Substitutions in a minibinder against a GntR family transcriptional regulator

Our target was a GntR family transcriptional regulator from Enterobacteriaceae.

Target sequence: MEQILTKRRYFDIGLQIEELLYSGVFKAGERLPAERELSERFQTSRTTIREAIIMLELKGVVEVKQGAGTYFIDSLEKNQSKSALALLRHWPL

Starting minibinder sequence: MSEEEREEILRIIDIIIGIAEEAKDPSTAEQIRLYIERRRRRRRMSISELIEILQGLLEILQRNLPGLPWYKRIAKVISALIKILEANQ

Predicted starting complex, target first:
Amino acid sequence: MEQILTKRRYFDIGLQIEELLYSGVFKAGERLPAERELSERFQTSRTTIREAIIMLELKGVVEVKQGAGTYFIDSLEKNQSKSALALLRHWPL
Amino acid sequence: MSEEEREEILRIIDIIIGIAEEAKDPSTAEQIRLYIERRRRRRRMSISELIEILQGLLEILQRNLPGLPWYKRIAKVISALIKILEANQ
């Protein structure tokens, strides 16, 4: 019943990844480390990393390219033109 | 609608709430908390209840945070989720 309000760990991890991306450590277009590597770096589960990546994707900070990985997008203005339905393409509709 | 599909929608709603709370607008964060708390259930939420949550969340965001860079993307995601849910009623 509290599922909507109780997930905090992915949120903190997502903010930390976002700060890292904008700190200058990564360049626009650069591929993020794989989920397994991120889970080791942040000492958390792969599920938490996946949720953090979804958070960043929803904010337009990263792009998940099927079969290729997750990429840093250093321009929120460019990312606003992406179809919101692309984020839901795994959804049957 | 499958159990997995319902869980994914709940996960996306939770992540959207987290993003809205990141905006660090305490008034908006409190509005969202109260809105969701009033709709908390001891049972599984129905499709119509999920639609209601999404509609209210979209309204709160439009009123309070429409200038944030992620707003248009998040509003489109919420609208798409509502359409998916309506198709499964």
């Amino acid at each position: 019943m509290e599922q909507i309000l109780t997930k905090r760990r992915y949120f903190d991890i997502g903010l930390q990844i976002e700060e890292l991306l904008y700190s200058g450590v990564f360049k626009a277009g650069e591929r993020l480390p794989a989920e397994r590597e991120l889970s080791e770096r942040f000492q958390t589960s792969r599920t938490t990393i996946r949720e953090a990546i979804i958070m960043l994707e929803l904010k337009g900070v990263v792009e998940v390219k099927q079969g290729a990985g997750t990429y840093f997008i250093d321009s929120l203005e460019k990312n606003q033109s992406k179809s919101a339905l692309a984020l839901l393409r795994h959804w049957p509709l | 609608m499958s159990e997995e599909e319902r869980e994914e929608i709940l996960r996306i709603i939770d992540i959207i709430i987290g993003i809205a709370e990141e905006a660090k607008d305490p008034s908006t964060a409190e509005q969202i908390r109260l809105y969701i708390e009033r709709r908390r259930r001891r049972r599984r939420m129905s499709i119509s209840e999920l639609i209601e949550i999404l509609q209210g969340l979209l309204e709160i965001l439009q009123r309070n945070l429409p200038g944030l860079p992620w707003y248009k993307r998040i509003a489109k995601v919420i609208s798409a989720l509502i359409k998916i849910l309506e198709a499964n009623q």

All the structures and binding outcomes we will discuss were computed predictions, not measurements.

Carrying E7Y, the binder was predicted to bind far more weakly than the starting design, our first running best. Binder Glu7, in helix 1, had no stable contact with the target, and with tyrosine there the complex could not be modelled confidently. The contacts therefore offered no explanation.

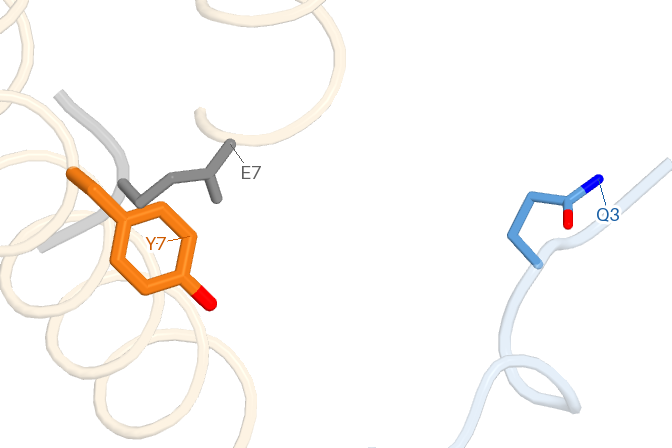
E7Y beside target Gln3, with the old side chain in gray, the new one in orange and the target in blue. Throughout, dashed lines are the polar contacts of just the one model drawn; the discussion ignores those that don't recur across predictions.

With R73N, predicted binding improved over the running best. In binder helix 4, Arg73 had rested against target Leu58 and Gly60. The shorter Asn73 instead met target Gln80, Ser81 and Ala84 and hydrogen-bonded to the backbone of that serine. A compact, neutral amide may suit this backbone better than a long, flexible cation does. The substitution was carried forward.

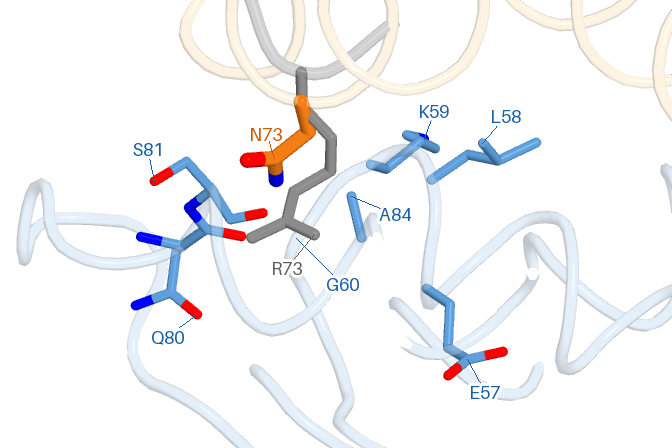
R73N with target Leu58, Gly60, Gln80, Ser81 and Ala84.

Modelled binding of the target deteriorated after I84Y. Binder Ile84, in helix 4, had touched target Trp91 and Leu93; tyrosine kept the tryptophan but traded the leucine for target Pro92. The binder moved on the target, and its Asn73 lost the hydrogen bond to target Ser81. Perhaps the ring was too bulky to fit without displacing the helix.

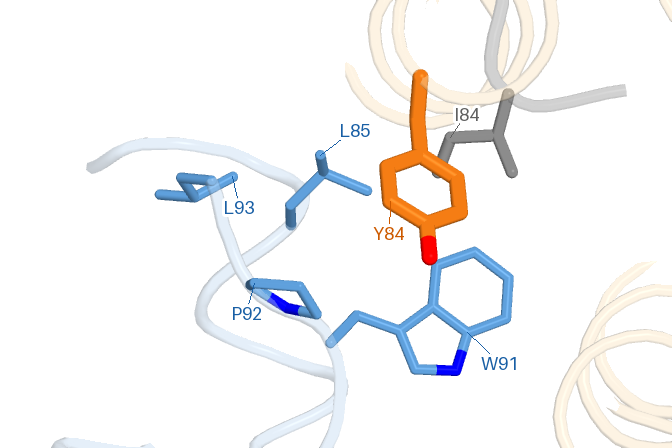
I84Y with target Trp91, Pro92 and Leu93.

With E22Y in place, the binder was expected to bind less well. Binder Glu22, in helix 1, lay against target Phe11, and tyrosine kept that contact while also reaching target Leu15. However, binder Ile19 left target Lys59, and binder Arg33 approached the like-charged target Arg8. Losing a negative charge near these basic target residues may have outweighed the extra packing.

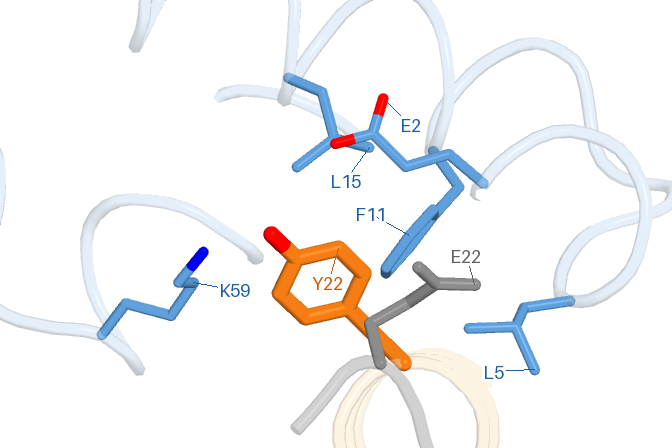
E22Y with target Phe11, Leu15 and Lys59.

For the E22M mutant, the computed verdict was a greatly impaired binder. Methionine touched target Phe11 as glutamate had, but binder Ile19 again left target Lys59, and binder Asn73 lost its bond to target Ser81 and its contact with Ala84. Together with the tyrosine result, this suggested that covering the phenylalanine was only part of the glutamate's job.

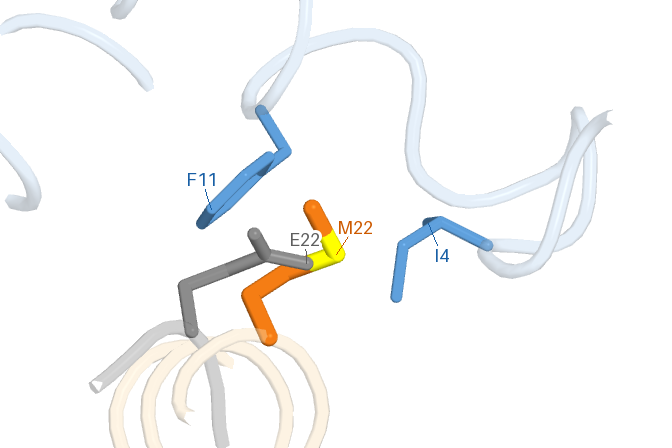
E22M with target Ile4 and Phe11.

Swapping in I84R gave a binder predicted to be weaker. Arginine retained the isoleucine's contacts with target Trp91 and Leu93 and added Leu88. Meanwhile, binder Asn73 switched its hydrogen bonding from the backbone of target Ser81 to that of Glu57 and Leu58. Like tyrosine, this larger, more polar side chain probably suited the nonpolar patch less well than isoleucine.

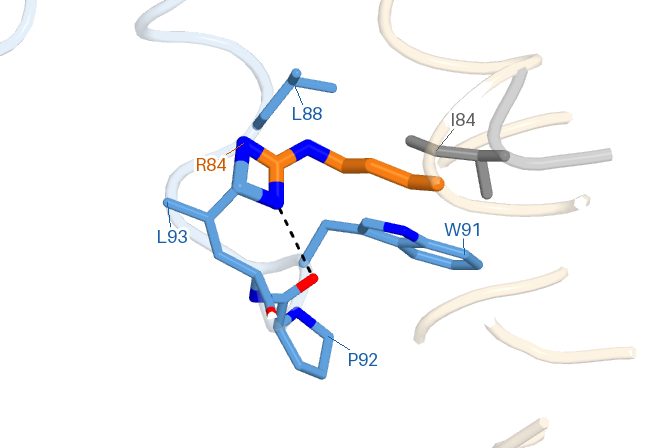
I84R with target Leu88, Trp91 and Leu93.

Carrying I15H, the binder was severely impaired in predicted binding. Binder Ile15, in helix 1, nestled among target Tyr10, Glu51, Ile54, Met55 and Leu58. Histidine kept those neighbours and hydrogen-bonded to target Glu51, while binder Arg11 lost its salt bridge to that glutamate. The new bond probably could not repay both this loss and the burial of a polar ring in a mostly hydrophobic site.

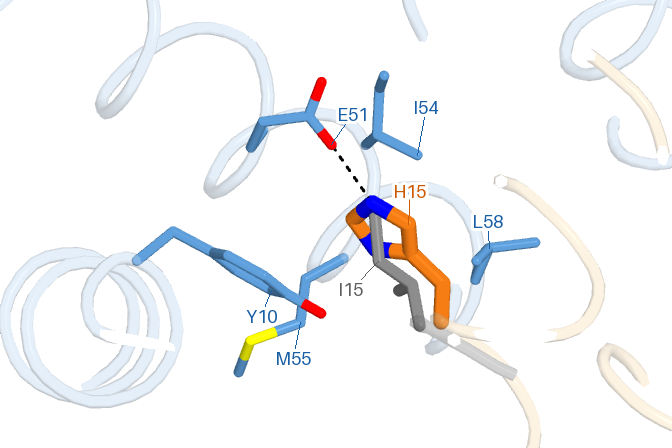
I15H with target Tyr10, Glu51, Ile54, Met55 and Leu58.

With E8V, computed binding deteriorated sharply versus the running best. Binder Glu8, in helix 1, had hydrogen-bonded to target His90 and leaned on Trp91, whereas valine found no lasting partner. The binder shifted, and its Glu5 and Ile9 also came off target Trp91. A short, branched side chain apparently lacked the reach and polar tip to hold this end in place.

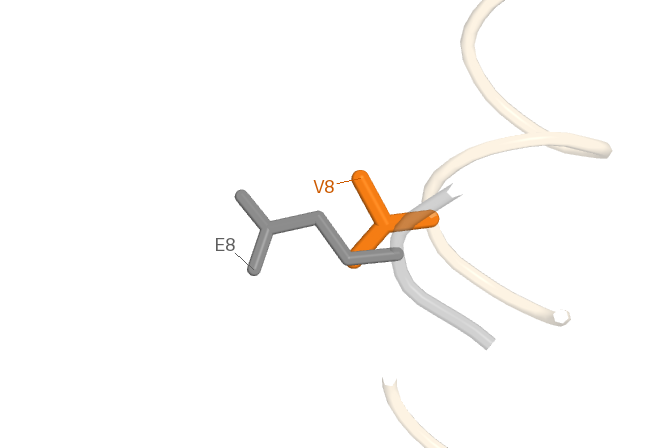
E8V, with the old binder overlaid on the new pose and no target residue near enough to draw.

Predicted binding of the target improved after K76A. Binder Lys76, in helix 4, had hydrogen-bonded to target Ser81; alanine gave that up and sat against target Leu85. In helix 1, binder Arg6 gained a salt bridge to target Glu2, binder Leu10 touched that same glutamate, and binder Ile16 reached target Leu58. A small nonpolar side chain may have let the helices settle together. This substitution joined R73N in the running best.

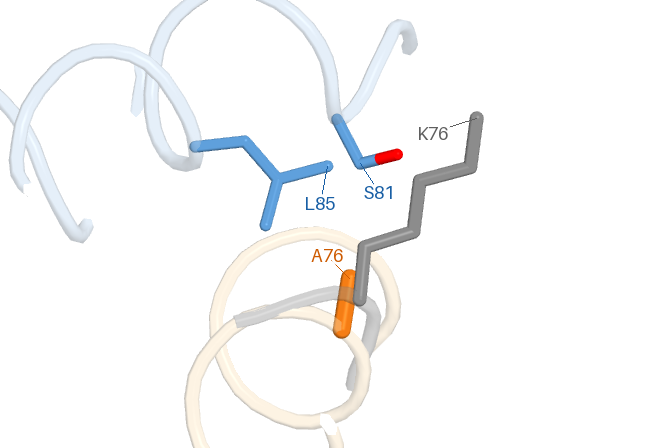
K76A with target Ser81 and Leu85.

With W70S in place, the binder was expected to bind much worse. Binder Trp70, in helix 4, lay against target Lys59. Serine still touched that lysine, but the new contacts of binder Arg6, Leu10 and Ile16 disappeared. Binder Glu22 gained a salt bridge to target Lys59 while nearing the like-charged target Glu18. A broad indole can cover a lysine's aliphatic stem, which serine was probably too small to do.

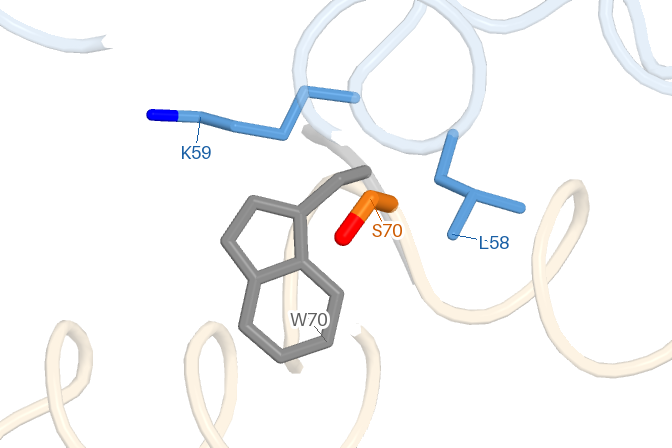
W70S with target Leu58 and Lys59.

For the E8N mutant, the modelled verdict was an impaired binder. Asparagine bonded to the backbone of target Leu88, replacing the glutamate's contacts with target His90 and Trp91. The pose changed, and binder Glu5 and Ile9 left the tryptophan, as they had with valine. A new salt bridge from binder Glu5 to target Arg89 seemingly did not compensate.

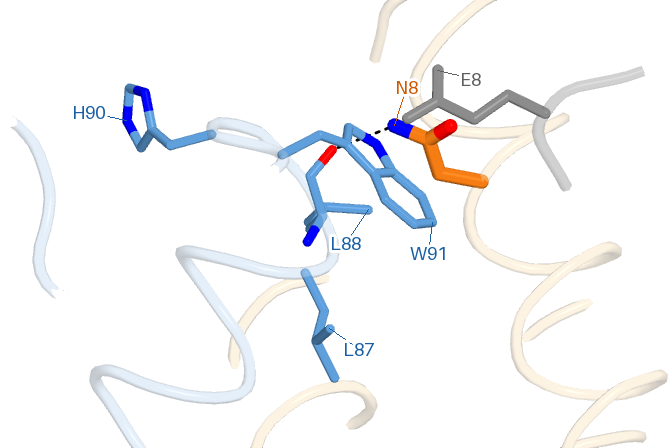
E8N with target Leu88, His90 and Trp91.

Swapping in E22Y, now alongside K76A, left a binder predicted to be far weaker. Tyrosine again added target Leu15 to the glutamate's contact with Phe11, but binder Arg6 and Leu10 lost target Glu2, and binder Ile16 lost target Leu58. Once more, added nonpolar surface seemed a poor exchange for the carboxylate.

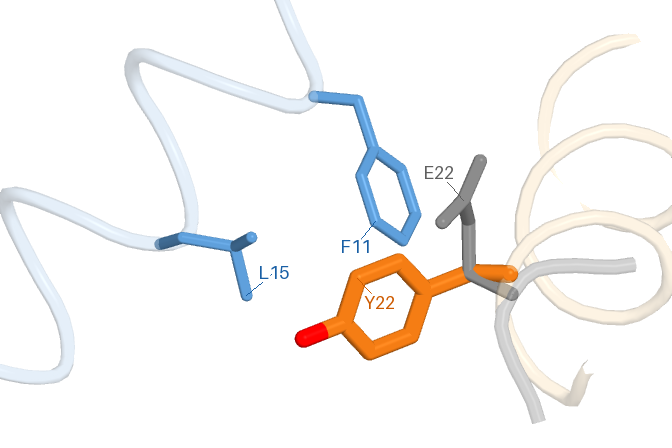
E22Y with target Phe11 and Leu15.

Carrying I84Y, the binder was impaired in predicted binding relative to this newer running best. Binder Ile84 had touched target Trp91, while tyrosine made no consistent contact. Binder Asn73 also lost target Ala84, and binder Ala76 lost target Leu85, again suggesting that bulk here disturbed the seating of helix 4.

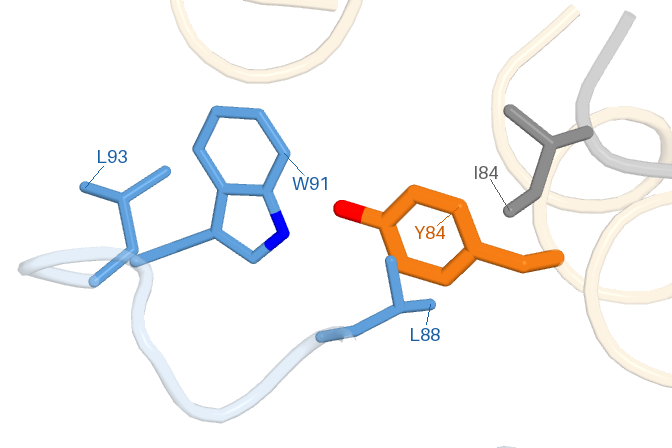
I84Y with target Leu88, Trp91 and Leu93.

With D14F, modelled binding deteriorated versus the running best. Binder Asp14, in helix 1, had rested on target Ile4, whereas phenylalanine only grazed target Tyr10. The contacts of binder Arg6, Leu10 and Ile16 were lost too. The ring apparently found no pocket to make up for removing an acid near target Arg8.

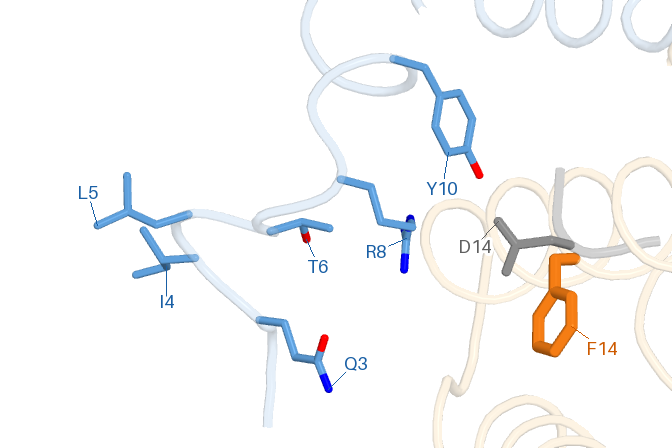
D14F with target Ile4, Arg8 and Tyr10.

Computed binding of the target improved after S46T. Binder position 46 lay in a loop, where neither serine nor threonine held any contact with the target. Elsewhere, binder Ile84 gained target Leu88, while binder Arg6 and Leu10 lost target Glu2 and binder Asp14 lost target Ile4. These changes did not explain the gain, which may have come indirectly through the loop's shape. The substitution was kept with R73N and K76A.

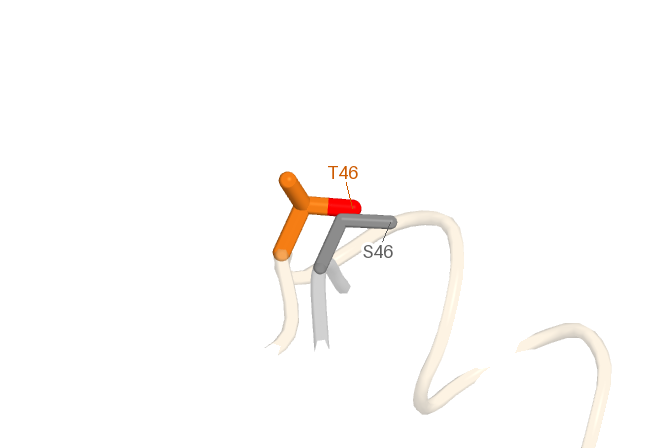
S46T, with no target residue near enough to draw.

With E8N in place on this running best, the binder was expected to bind worse. Binder Asn8 abandoned the glutamate's contact with target Trp91 to touch Leu88 and bond to its backbone. The binder shifted again, pulling its Glu5 and Ile9 off the tryptophan, and its Asp14 lost a salt bridge to target Arg8. The repetition suggested that glutamate helped fix the position of helix 1.

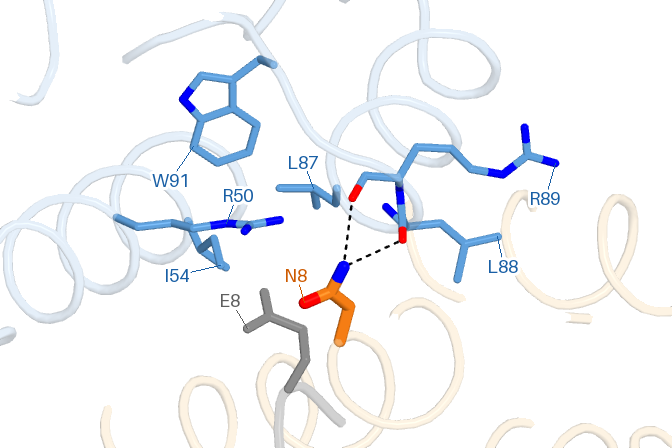
E8N with target Leu88, Arg89 and Trp91.

For the P69H mutant, the predicted verdict was a badly impaired binder. Binder Pro69, in the loop before helix 4, only brushed target Asn79, and histidine had no regular partner. Binder Asp14 lost its salt bridge to target Arg8, binder Arg33 drew near that arginine, and binder Ile16 left target Leu58. Proline's value may have lain in stiffening the entrance to the helix.

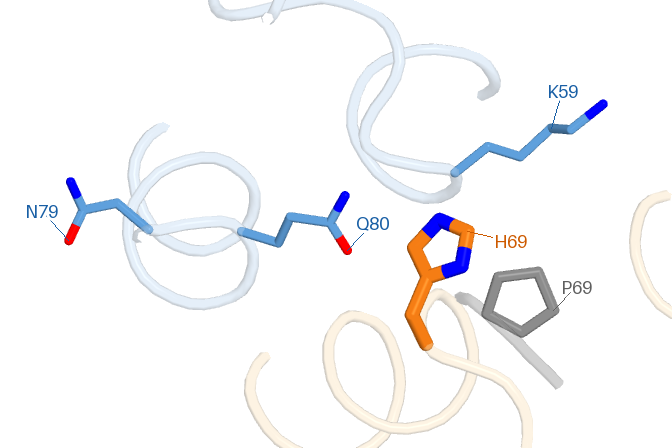
P69H with target Lys59, Asn79 and Gln80.

Swapping in W70S, this time alongside S46T, produced a far weaker binder in the prediction. Serine again kept the contact with target Lys59, and binder Ile16 again lost target Leu58. Merely touching the lysine appeared to be no substitute for covering it with a large aromatic face.

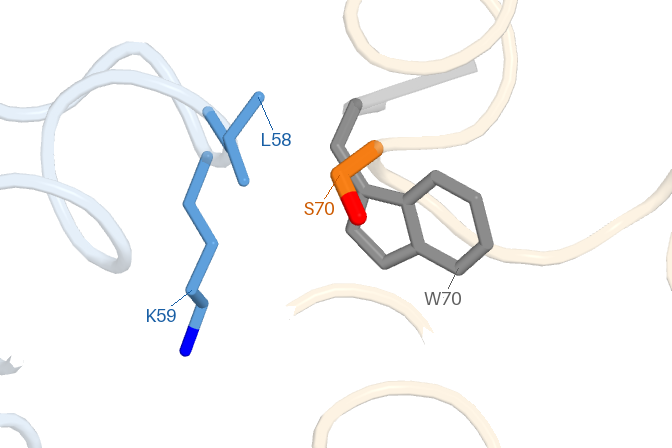
W70S beside target Leu58 and Lys59.

Carrying V77A, the binder was greatly impaired in modelled binding. Binder Val77, in helix 4, had fitted against target Leu58 and Ala84, and alanine scarcely reached either. Binder Ala76 also lost target Leu85. Trimming the valine probably left a gap in the hydrophobic interface.

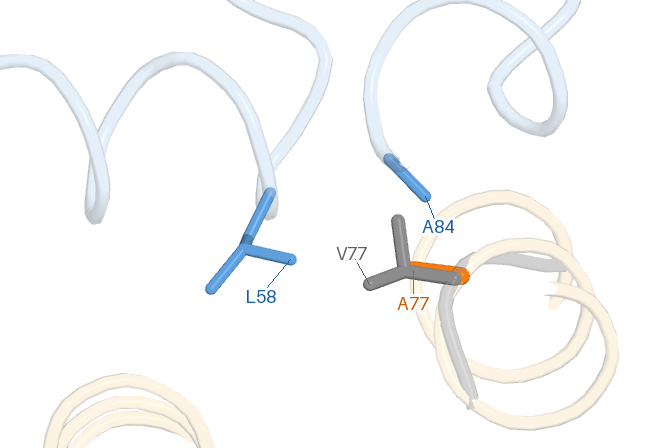
V77A with target Leu58 and Ala84, the old binder overlaid on the new pose.

The best design overall carried S46T/R73N/K76A. It had a confidently modelled interface and was predicted to bind far better than the starting design.

Final sequence: MSEEEREEILRIIDIIIGIAEEAKDPSTAEQIRLYIERRRRRRRMTISELIEILQGLLEILQRNLPGLPWYKNIAAVISALIKILEANQ

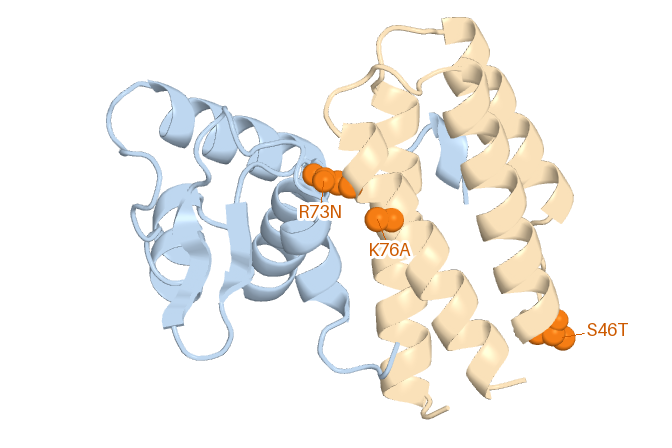
The whole final complex, with the target in pale blue, the binder in pale orange and the S46T/R73N/K76A side chains as orange spheres.

So what did this target want from a binder? The predictions favored a well-filled hydrophobic centre, with binder Ile15, Ile16, Ile19, Ile74 and Val77 gathered around target Leu58, and the broad ring of binder Trp70 against target Lys59. Around target Trp91, they favored binder Glu8 supported by Glu5 and Ile9, along with a compact aliphatic side chain at binder position 84. Facing target Ser81 to Leu85, shorter side chains did better than long, basic ones: an amide at binder position 73 to bond to the backbone, and alanine at 76 to meet the leucine.

The predictions also favored keeping the binder's acids at 14 and 22, near target Arg8 and Phe11 respectively, and having threonine at 46 and proline at 69 in its loops. On the binder, they argued against a polar ring at 15, smaller side chains at 8, 70 and 77, larger ones at 84, and, for unclear reasons, tyrosine at 7. A new contact was no guarantee of better predicted binding, since several mutants gained one at the substituted position while losing others elsewhere.